Scientist: The target is an inclusion body protein from Flavobacterium, possibly a single domain of it: MADVIVTLHVDTSKISEKNVDSCSNFGQEPGISNEDFSTLAKVGDTIIWKGVSSSTPETDIVNITKVHHHSGNNVFKEDNMKGHGHPEKVSAAVKKDTNGNHETYTLFFTVYNGEKKRGGQYHIDPKLAINP

The starting design is a 77-residue minibinder: SSSSEEEEEYDRKQDRRIRRYGRLKLIERAIAAGAAAEMEQELEEVEEEEAEDEDDEDDEAIQALRRRIRAKLAAAS

Predicted structure:
């Protein structure tokens, strides 16, 4: 059993609702879009989603508010995993594999420039694949 | 539905806590830049606001950051 850390890096100085994909990444190789980024884990692992500012890490906050994933296989205990803590992180134990498939989920986050909220709630739709 | 009102209250509480966390990070950065004397008053203001918001005192991340800032202020005095 392991913790699988997924870190969303956000350019908090430039992000807006129209440029989320160009202002964020998961550290994936160039040429892999956020929607094609796939987190690999095994049954029994815990996936932890957290966010950091790539432009202004000392003062800005990326707050992971929710992960939504619907699966007929009940990959997680529930379809919506809310963030906890401050800044919020989402933690979810993996219960079933995805049978060789990469499944899309939605990652919701908010951004703060210091103490000021920047914009509303943002989202990205990356993937996950779970092995036995 | 009723879950919508609860979610709005939760979101407002989280927003307040995140804003306070961000203000504490700004204070910590300012202390590192040599403004410790000025930041003691700012930290006192944050702590007074936290006392008004009973639930903020439960946040482990905020409490840990506040303790770290207080330690830095003591070392600078």
């Amino acid at each position: 059993m392991a913790d699988v850390i997924v870190t969303l890096h956000v350019d908090t100085s430039k992000i807006s609702e129209k440029n989320v994909d160009s202002c964020s990444n998961f550290g994936q190789e160039p040429g892999i879009s956020n929607e094609d980024f796939s987190t690999l884990a095994k049954v029994g692992d815990t996936i932890i989603w957290k966010g950091v500012s790539s432009s202004t890490p000392e003062t800005d906050i990326v707050n992971i508010t929710k992960v939504h994933h619907h699966s007929g296989n009940n990959v997680f205990k529930e379809d919506n995993m809310k963030g906890h803590g401050h800044p919020e992180k989402v933690s979810a134990a993996v219960k079933k594999d995805t049978n060789g498939n990469h499944e899309t989920y939605t990652l919701f986050f908010t951004v703060y420039n210091g103490e000021k909220k920047r914009g509303g709630q943002y989202h990205i739709d990356p993937k996950l694949a779970i092995n036995p | 539905s009723s879950s919508s009102e609860e979610e709005e209250e939760y979101d407002r509480k989280q927003d307040r806590r995140i804003r306070r966390y961000g203000r504490l990070k700004l204070i910590e950065r300012a202390i590192a830049a040599g403004a410790a004397a000025e930041m003691e008053q700012e930290l006192e203001e944050v702590e007074e606001e936290e006392a008004e918001d009973e639930d903020d005192e439960d946040d482990e991340a905020i409490q840990a950051l506040r303790r770290r800032i207080r330690a830095k202020l003591a070392a600078a005095s």

What is the site like?

Colleague: It combines target strand residues, including Ile61, Asn63, Lys82 and Tyr112, with loops bearing Thr59, His86, Glu88 and Glu115. All structures and binding outcomes here are computed, not measured. Each variant is compared with the parent, the best design so far.

Scientist: The starting binder has no reliable pose, so its contacts are unknown. Would you expect Ile18Asn in its first helix, with Ile62Met in its third, to destabilise the complex?

Colleague: No, the complex is likely stabilised, and this becomes the parent. Asn18 hydrogen-bonds to target Asn63, His86 and Glu88 and rests against Tyr112, while Met62 grazes His86. Since the substitutions come together, neither can take the credit alone.

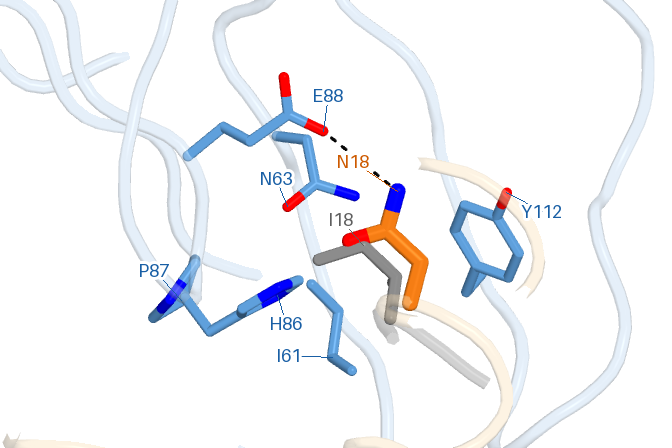
Ile18Asn near target Asn63, His86, Glu88 and Tyr112, with the old side chain gray, the new one orange and target residues blue. Throughout, dashed lines are the polar contacts of just the one model drawn; a bond that most other predictions lack is treated as absent in the text.

Scientist: Binder Lys25, in the first helix, lies against target Thr59 and Ile61 and hydrogen-bonds to the Pro57 backbone. Does Lys25Leu weaken or strengthen binding?

Colleague: It strengthens predicted binding and is kept. Leucine gives up the hydrogen bond but still meets Thr59 and Ile61, whose methyl groups probably suit an uncharged, hydrophobic neighbour.

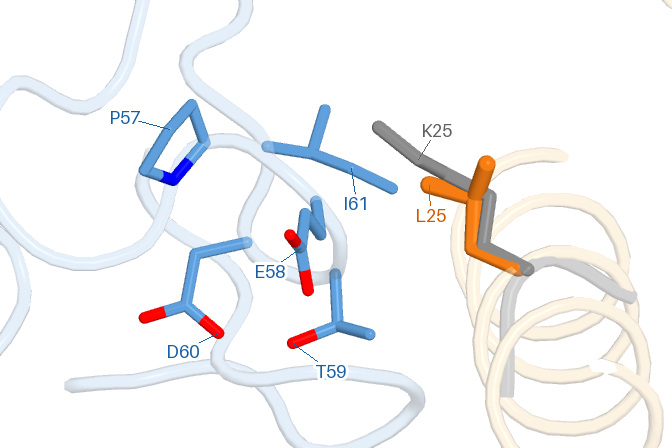
Lys25Leu beside target Pro57, Thr59 and Ile61.

Scientist: One turn along, binder Arg29 contacts target Thr59. Which binds more tightly, the Arg29Asn variant or the parent?

Colleague: Neither; they look equivalent in the predictions, so Arg29 stays. Asparagine also reaches Thr59, suggesting that this contact needs neither arginine's length nor its charge.

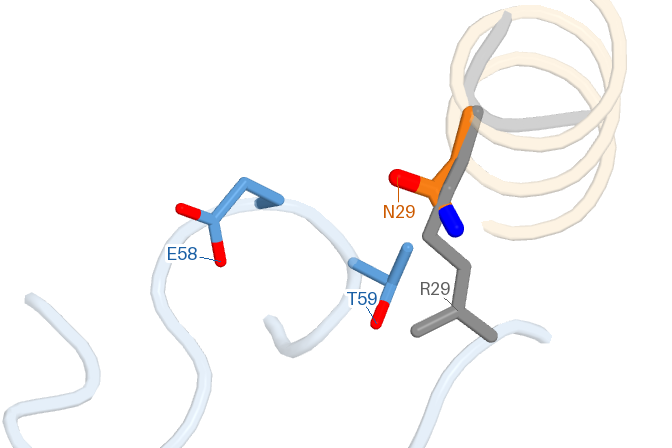
Arg29Asn with target Glu58 and Thr59.

Scientist: Arg19, in the binder's first helix, leans on target Glu115 and hydrogen-bonds to its backbone. Would Arg19Phe compromise the binder's hold?

Colleague: Yes, likely severely, and it is dropped. The variant has no dependable pose. Phenylalanine's side chain cannot donate that hydrogen bond, and may be a poor neighbour for an acidic residue.

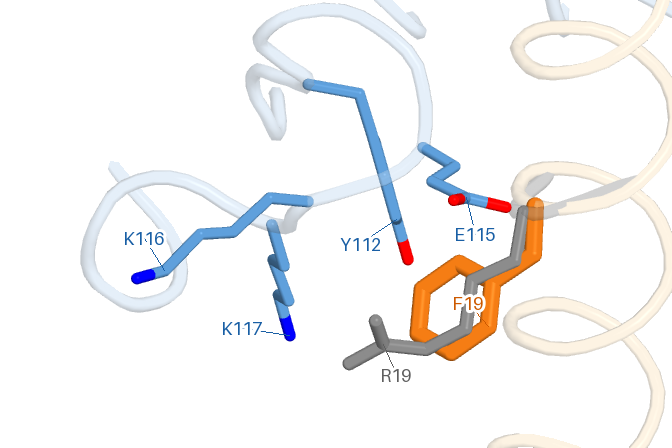
Arg19Phe laid onto the parent's pose, near target Tyr112 and Glu115.

Scientist: Binder Gly22, in the same helix, just brushes target Ile61, Gly114 and Glu115. Tell me plainly whether Gly22Ala helps or harms binding.

Colleague: Neither, as modelled, so glycine stays. Alanine settles against target Tyr112 and Glu115, and binder Asp11 and Asp15 gain salt bridges to target Lys82 and Lys117. However, binder Asp15 and Arg19 lose hydrogen bonds and Leu25 leaves target Thr59, so gains and losses may cancel.

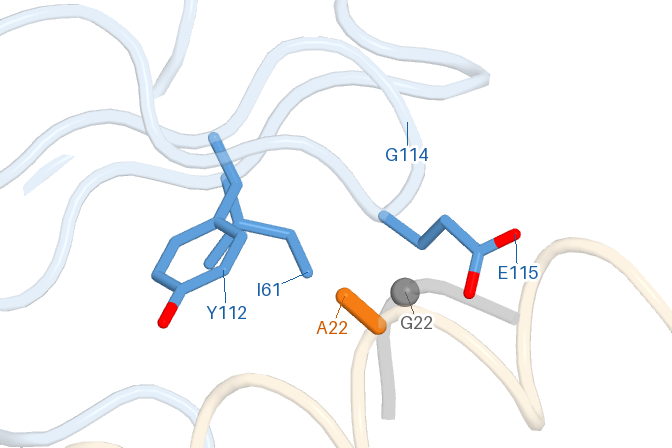
Gly22Ala among target Ile61, Tyr112, Gly114 and Glu115.

Scientist: Binder Asn18 now hydrogen-bonds to target Glu88 and touches Tyr112; further along that helix, Leu26 meets target Thr59 and Gly114. Would you expect Asn18Phe with Leu26Met to destabilise the complex?

Colleague: Yes, it is likely greatly destabilised, and the parent stands. No convincing pose emerges. An aromatic ring may be too bulky at position 18, although Leu26Met could also contribute.

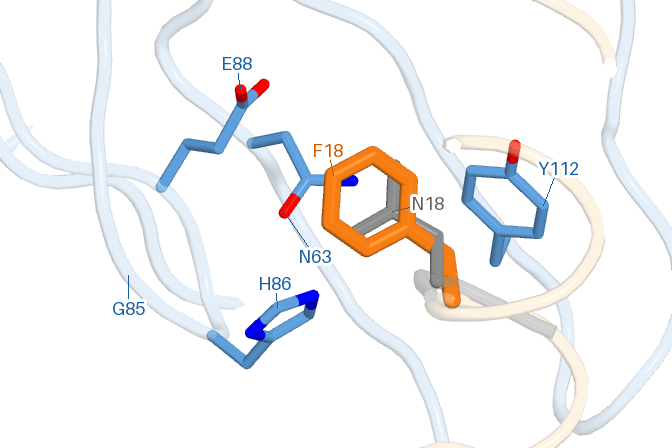
Asn18Phe near target Asn63, His86, Glu88 and Tyr112.

Scientist: Binder Arg19 and Arg23, a turn apart, both lie against target Glu115, with Arg19 bonding to its backbone. Does Arg19Gln with Arg23Lys weaken or strengthen binding?

Colleague: The pair weakens predicted binding and is discarded. Both new residues only skim Glu115, Gln19 also grazes target Tyr112, and binder Gln14 loses its hydrogen bond to target Glu88. A new salt bridge from binder Asp15 to target Lys117 apparently cannot compensate. Arginine's reach may matter at either position or both.

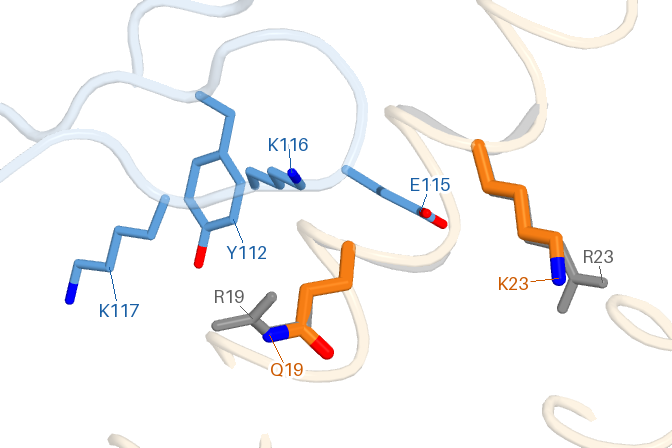
Arg19Gln and Arg23Lys near target Tyr112, Glu115 and Lys117.

Scientist: Met62, in the binder's third helix, has no consistent target contact in this parent. Compare Met62His with the parent: which binds more tightly?

Colleague: They are predicted to be about equal, so methionine remains. Histidine only brushes target His86, probably too lightly to matter.

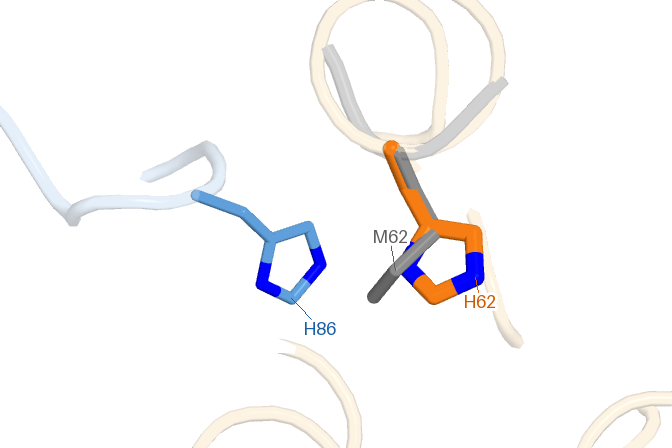
Met62His beside target His86.

Scientist: Back to binder Asn18, with its hydrogen bond to target Glu88 and its contact with Tyr112. Would Asn18Ile, restoring the starting residue, compromise the hold?

Colleague: Unlikely; the hold is expected to tighten, and Ile18 is carried forward. It nestles against target Ile61, Asn63 and Tyr112, while binder Tyr10 picks up a hydrogen bond to Glu88. Compact hydrophobic packing seems worth more here than asparagine's polar contact. This hints that Met62 drove the earlier paired gain, though the background has since changed.

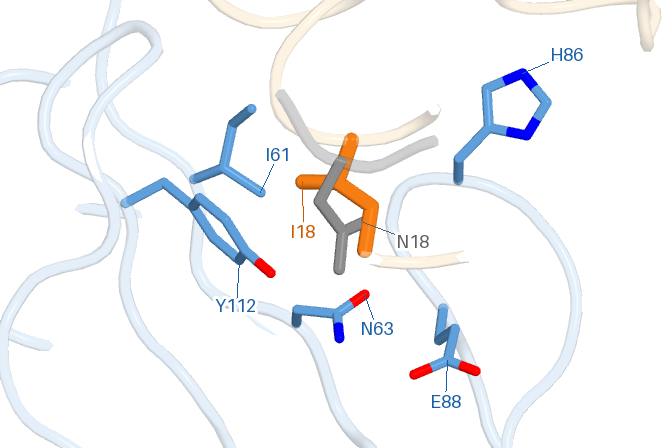
Asn18Ile among target Ile61, Asn63, Glu88 and Tyr112.

Scientist: In the binder's first helix, Tyr21 covers target Ile61, His86 and Pro87, and Arg29 touches target Thr59. Tell me whether Tyr21Arg with Arg29Ala helps or harms.

Colleague: It greatly harms predicted binding, leaving no reliable pose, and is rejected. Losing the ring against those largely nonpolar surfaces is the likelier cause, since position 29 tolerates asparagine, but alanine there is untested alone.

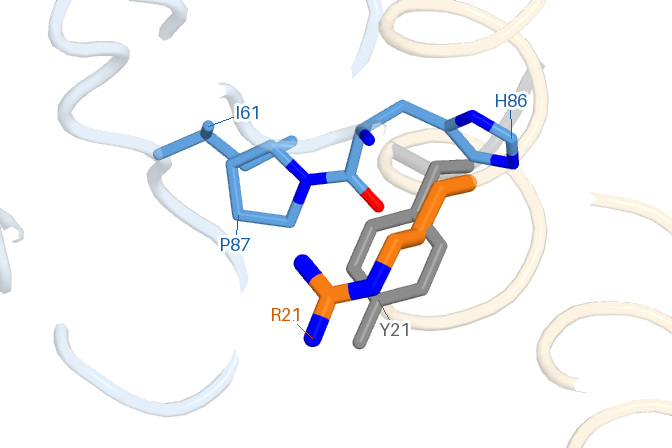
Tyr21Arg laid onto the parent's pose, near target Ile61, His86 and Pro87.

Scientist: Binder Arg17, also in the first helix, rests on target His86 and hydrogen-bonds to it. Would you expect Arg17Gly to destabilise the complex?

Colleague: No, it is likely stabilised, making this the parent. Glycine hardly reaches His86, but binder Tyr10 switches its hydrogen bond from target Glu88 to His84, binder Asp11 pairs with target Lys82, and binder Ile18 gains contact with Glu88. Although glycine usually costs helix stability, removing the long side chain may let its neighbours settle better.

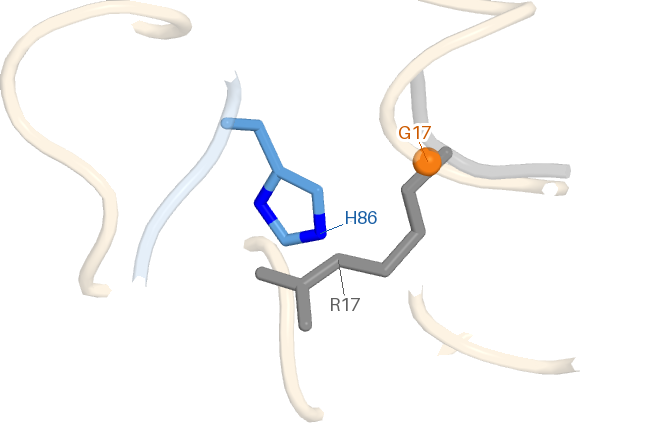
Arg17Gly beside target His86.

Scientist: Asp56, in a binder loop, makes only glancing contact with target His86. Does Asp56Ala weaken or strengthen binding?

Colleague: It strengthens computed binding and is retained. Alanine has no lasting target contact, while a salt bridge appears elsewhere between binder Glu7 and target Lys66. The local contacts do not explain the gain.

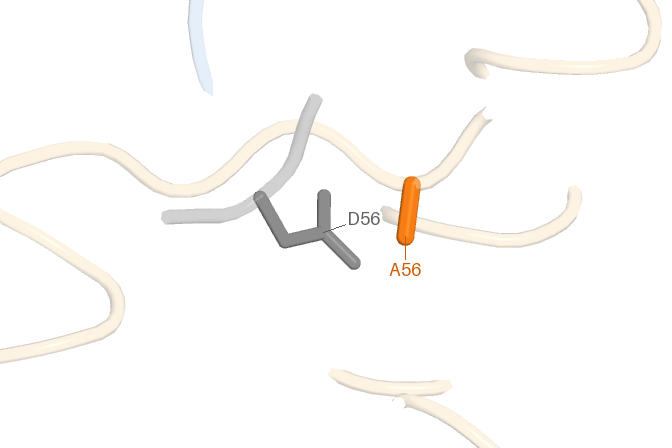
Asp56Ala, with the old binder laid onto the new pose and no target residue close enough to draw.

Scientist: Binder Gly22 still sits lightly against target Ile61, Gly114 and Glu115. Which binds more tightly, Gly22Arg or the parent?

Colleague: The parent, by a wide predicted margin, so it stays. The variant finds no trustworthy pose. A gap that accommodates alanine probably has no room for arginine.

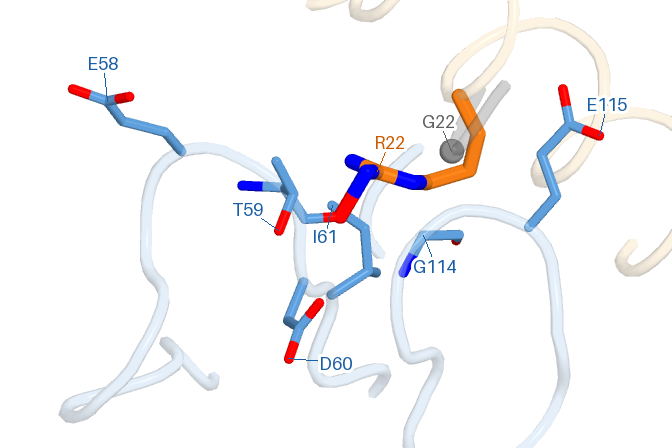
Gly22Arg near target Thr59, Ile61, Gly114 and Glu115.

Scientist: Binder loop residue Asp59 lies against target His86 and hydrogen-bonds to both its backbone and its side chain. Would Asp59Leu compromise the hold?

Colleague: Yes, a looser hold is predicted, so aspartate is kept. Leucine touches target Gly85 and His86 but cannot form those hydrogen bonds, which probably explains the decline. His86 also loses contact with binder Met62 while gaining it with binder Ile18.

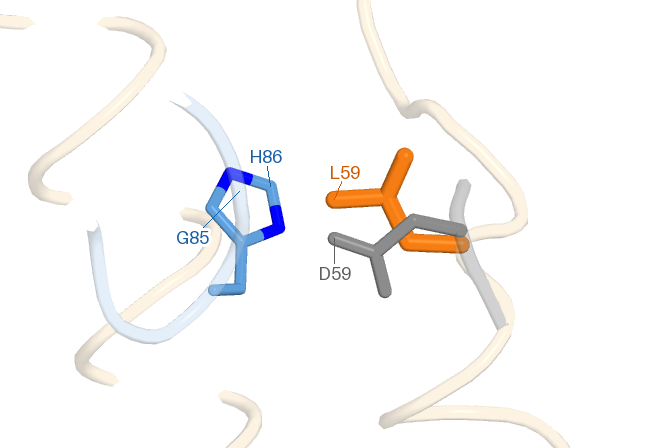
Asp59Leu against target Gly85 and His86.

Scientist: Asp11, in the binder's first helix, forms a salt bridge with target Lys82. Plainly, does Asp11Glu help or harm?

Colleague: Neither, really, in the predictions, and the parent is unchanged. Glu11 makes no persistent contact, and binder Glu7 loses its bridges to target Lys66 and Lys82. These charge pairs seem to contribute little, perhaps because water competes for them.

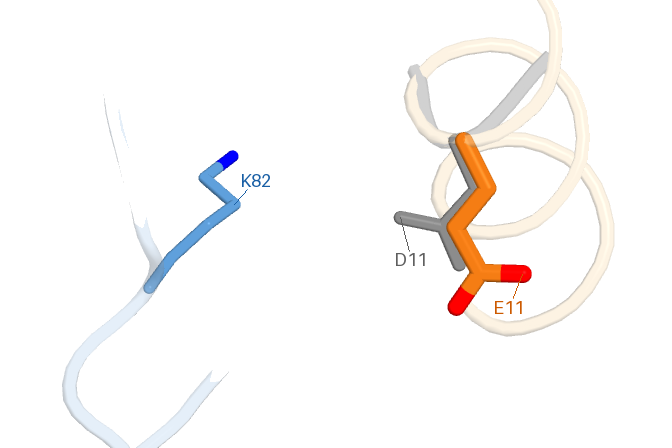
Asp11Glu near target Lys82.

Scientist: Returning to binder Asp59 and its hydrogen bonds with target His86, would you expect Asp59Glu to destabilise the complex?

Colleague: Yes, it is likely destabilised, so Asp59 stays. Glutamate preserves those bonds and also touches target Gly85, while binder Glu7 loses its bridge to target Lys66. The contacts offer no clear explanation, though the extra length may shift the loop unfavourably.

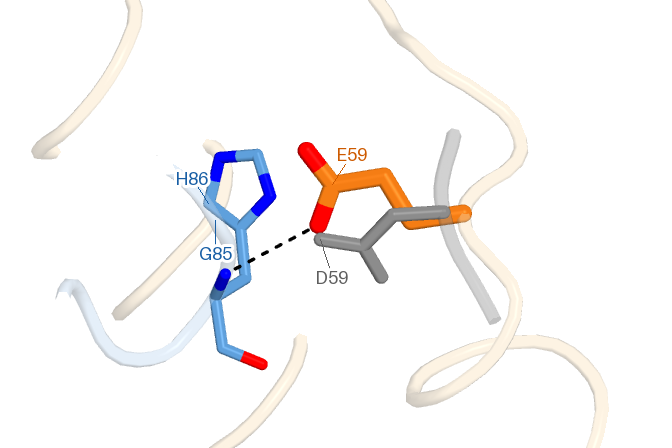
Asp59Glu against target Gly85 and His86.

Scientist: Binder Ile18 now fits against target Ile61, Asn63, Glu88 and Tyr112. Does Ile18Trp weaken or strengthen binding?

Colleague: It sharply weakens predicted binding and is not adopted. Tryptophan keeps those partners and adds target His86 and Pro87, but binder Glu7 loses its salt bridges and binder Tyr10 no longer lies against target Lys82. The large ring may lever the helix out of position, so touching more residues need not mean fitting better.

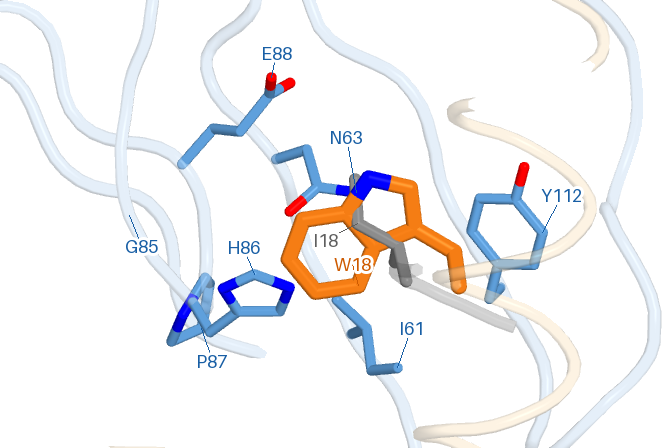
Ile18Trp among target Ile61, Asn63, His86, Pro87, Glu88 and Tyr112.

Scientist: Which design is best overall?

Colleague: The one carrying Arg17Gly, Lys25Leu, Asp56Ala and Ile62Met. It has a confidently modelled interface and is predicted to bind far better than the start: SSSSEEEEEYDRKQDRGIRRYGRLLLIERAIAAGAAAEMEQELEEVEEEEAEDEDAEDDEAMQALRRRIRAKLAAAS

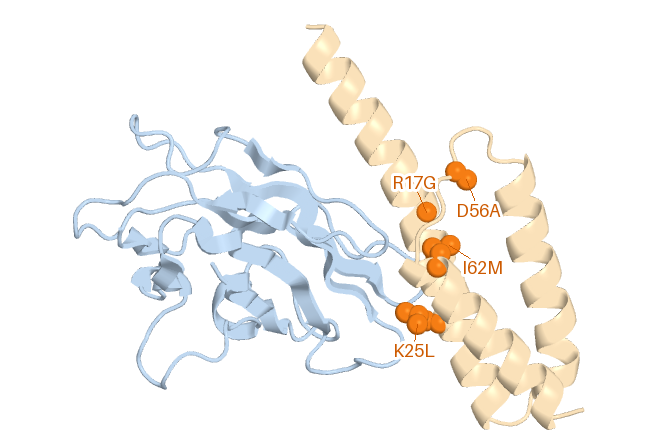
The final complex, with the target pale blue, the binder pale orange and side chains that differ from the start as orange spheres.

Scientist: What does this target want from a binder?

Colleague: The predictions favour a helix that surrounds target Ile61 with medium-sized hydrophobic side chains, binder Ile18 and Leu25, and probably an aromatic ring at 21. Binder position 22 should stay small. Arginines at binder positions 19 and 23 appear to suit the target's Glu115 loop, and a short hydrogen-bonding aspartate at binder position 59 suits target His86.

Elsewhere on the binder, they prefer glycine to arginine at 17 and alanine to aspartate at 56, while positions 11, 29 and 62 tolerate some change. They argue against bulky aromatics at 18, phenylalanine at 19, a long side chain at 22, and either leucine or glutamate in place of Asp59.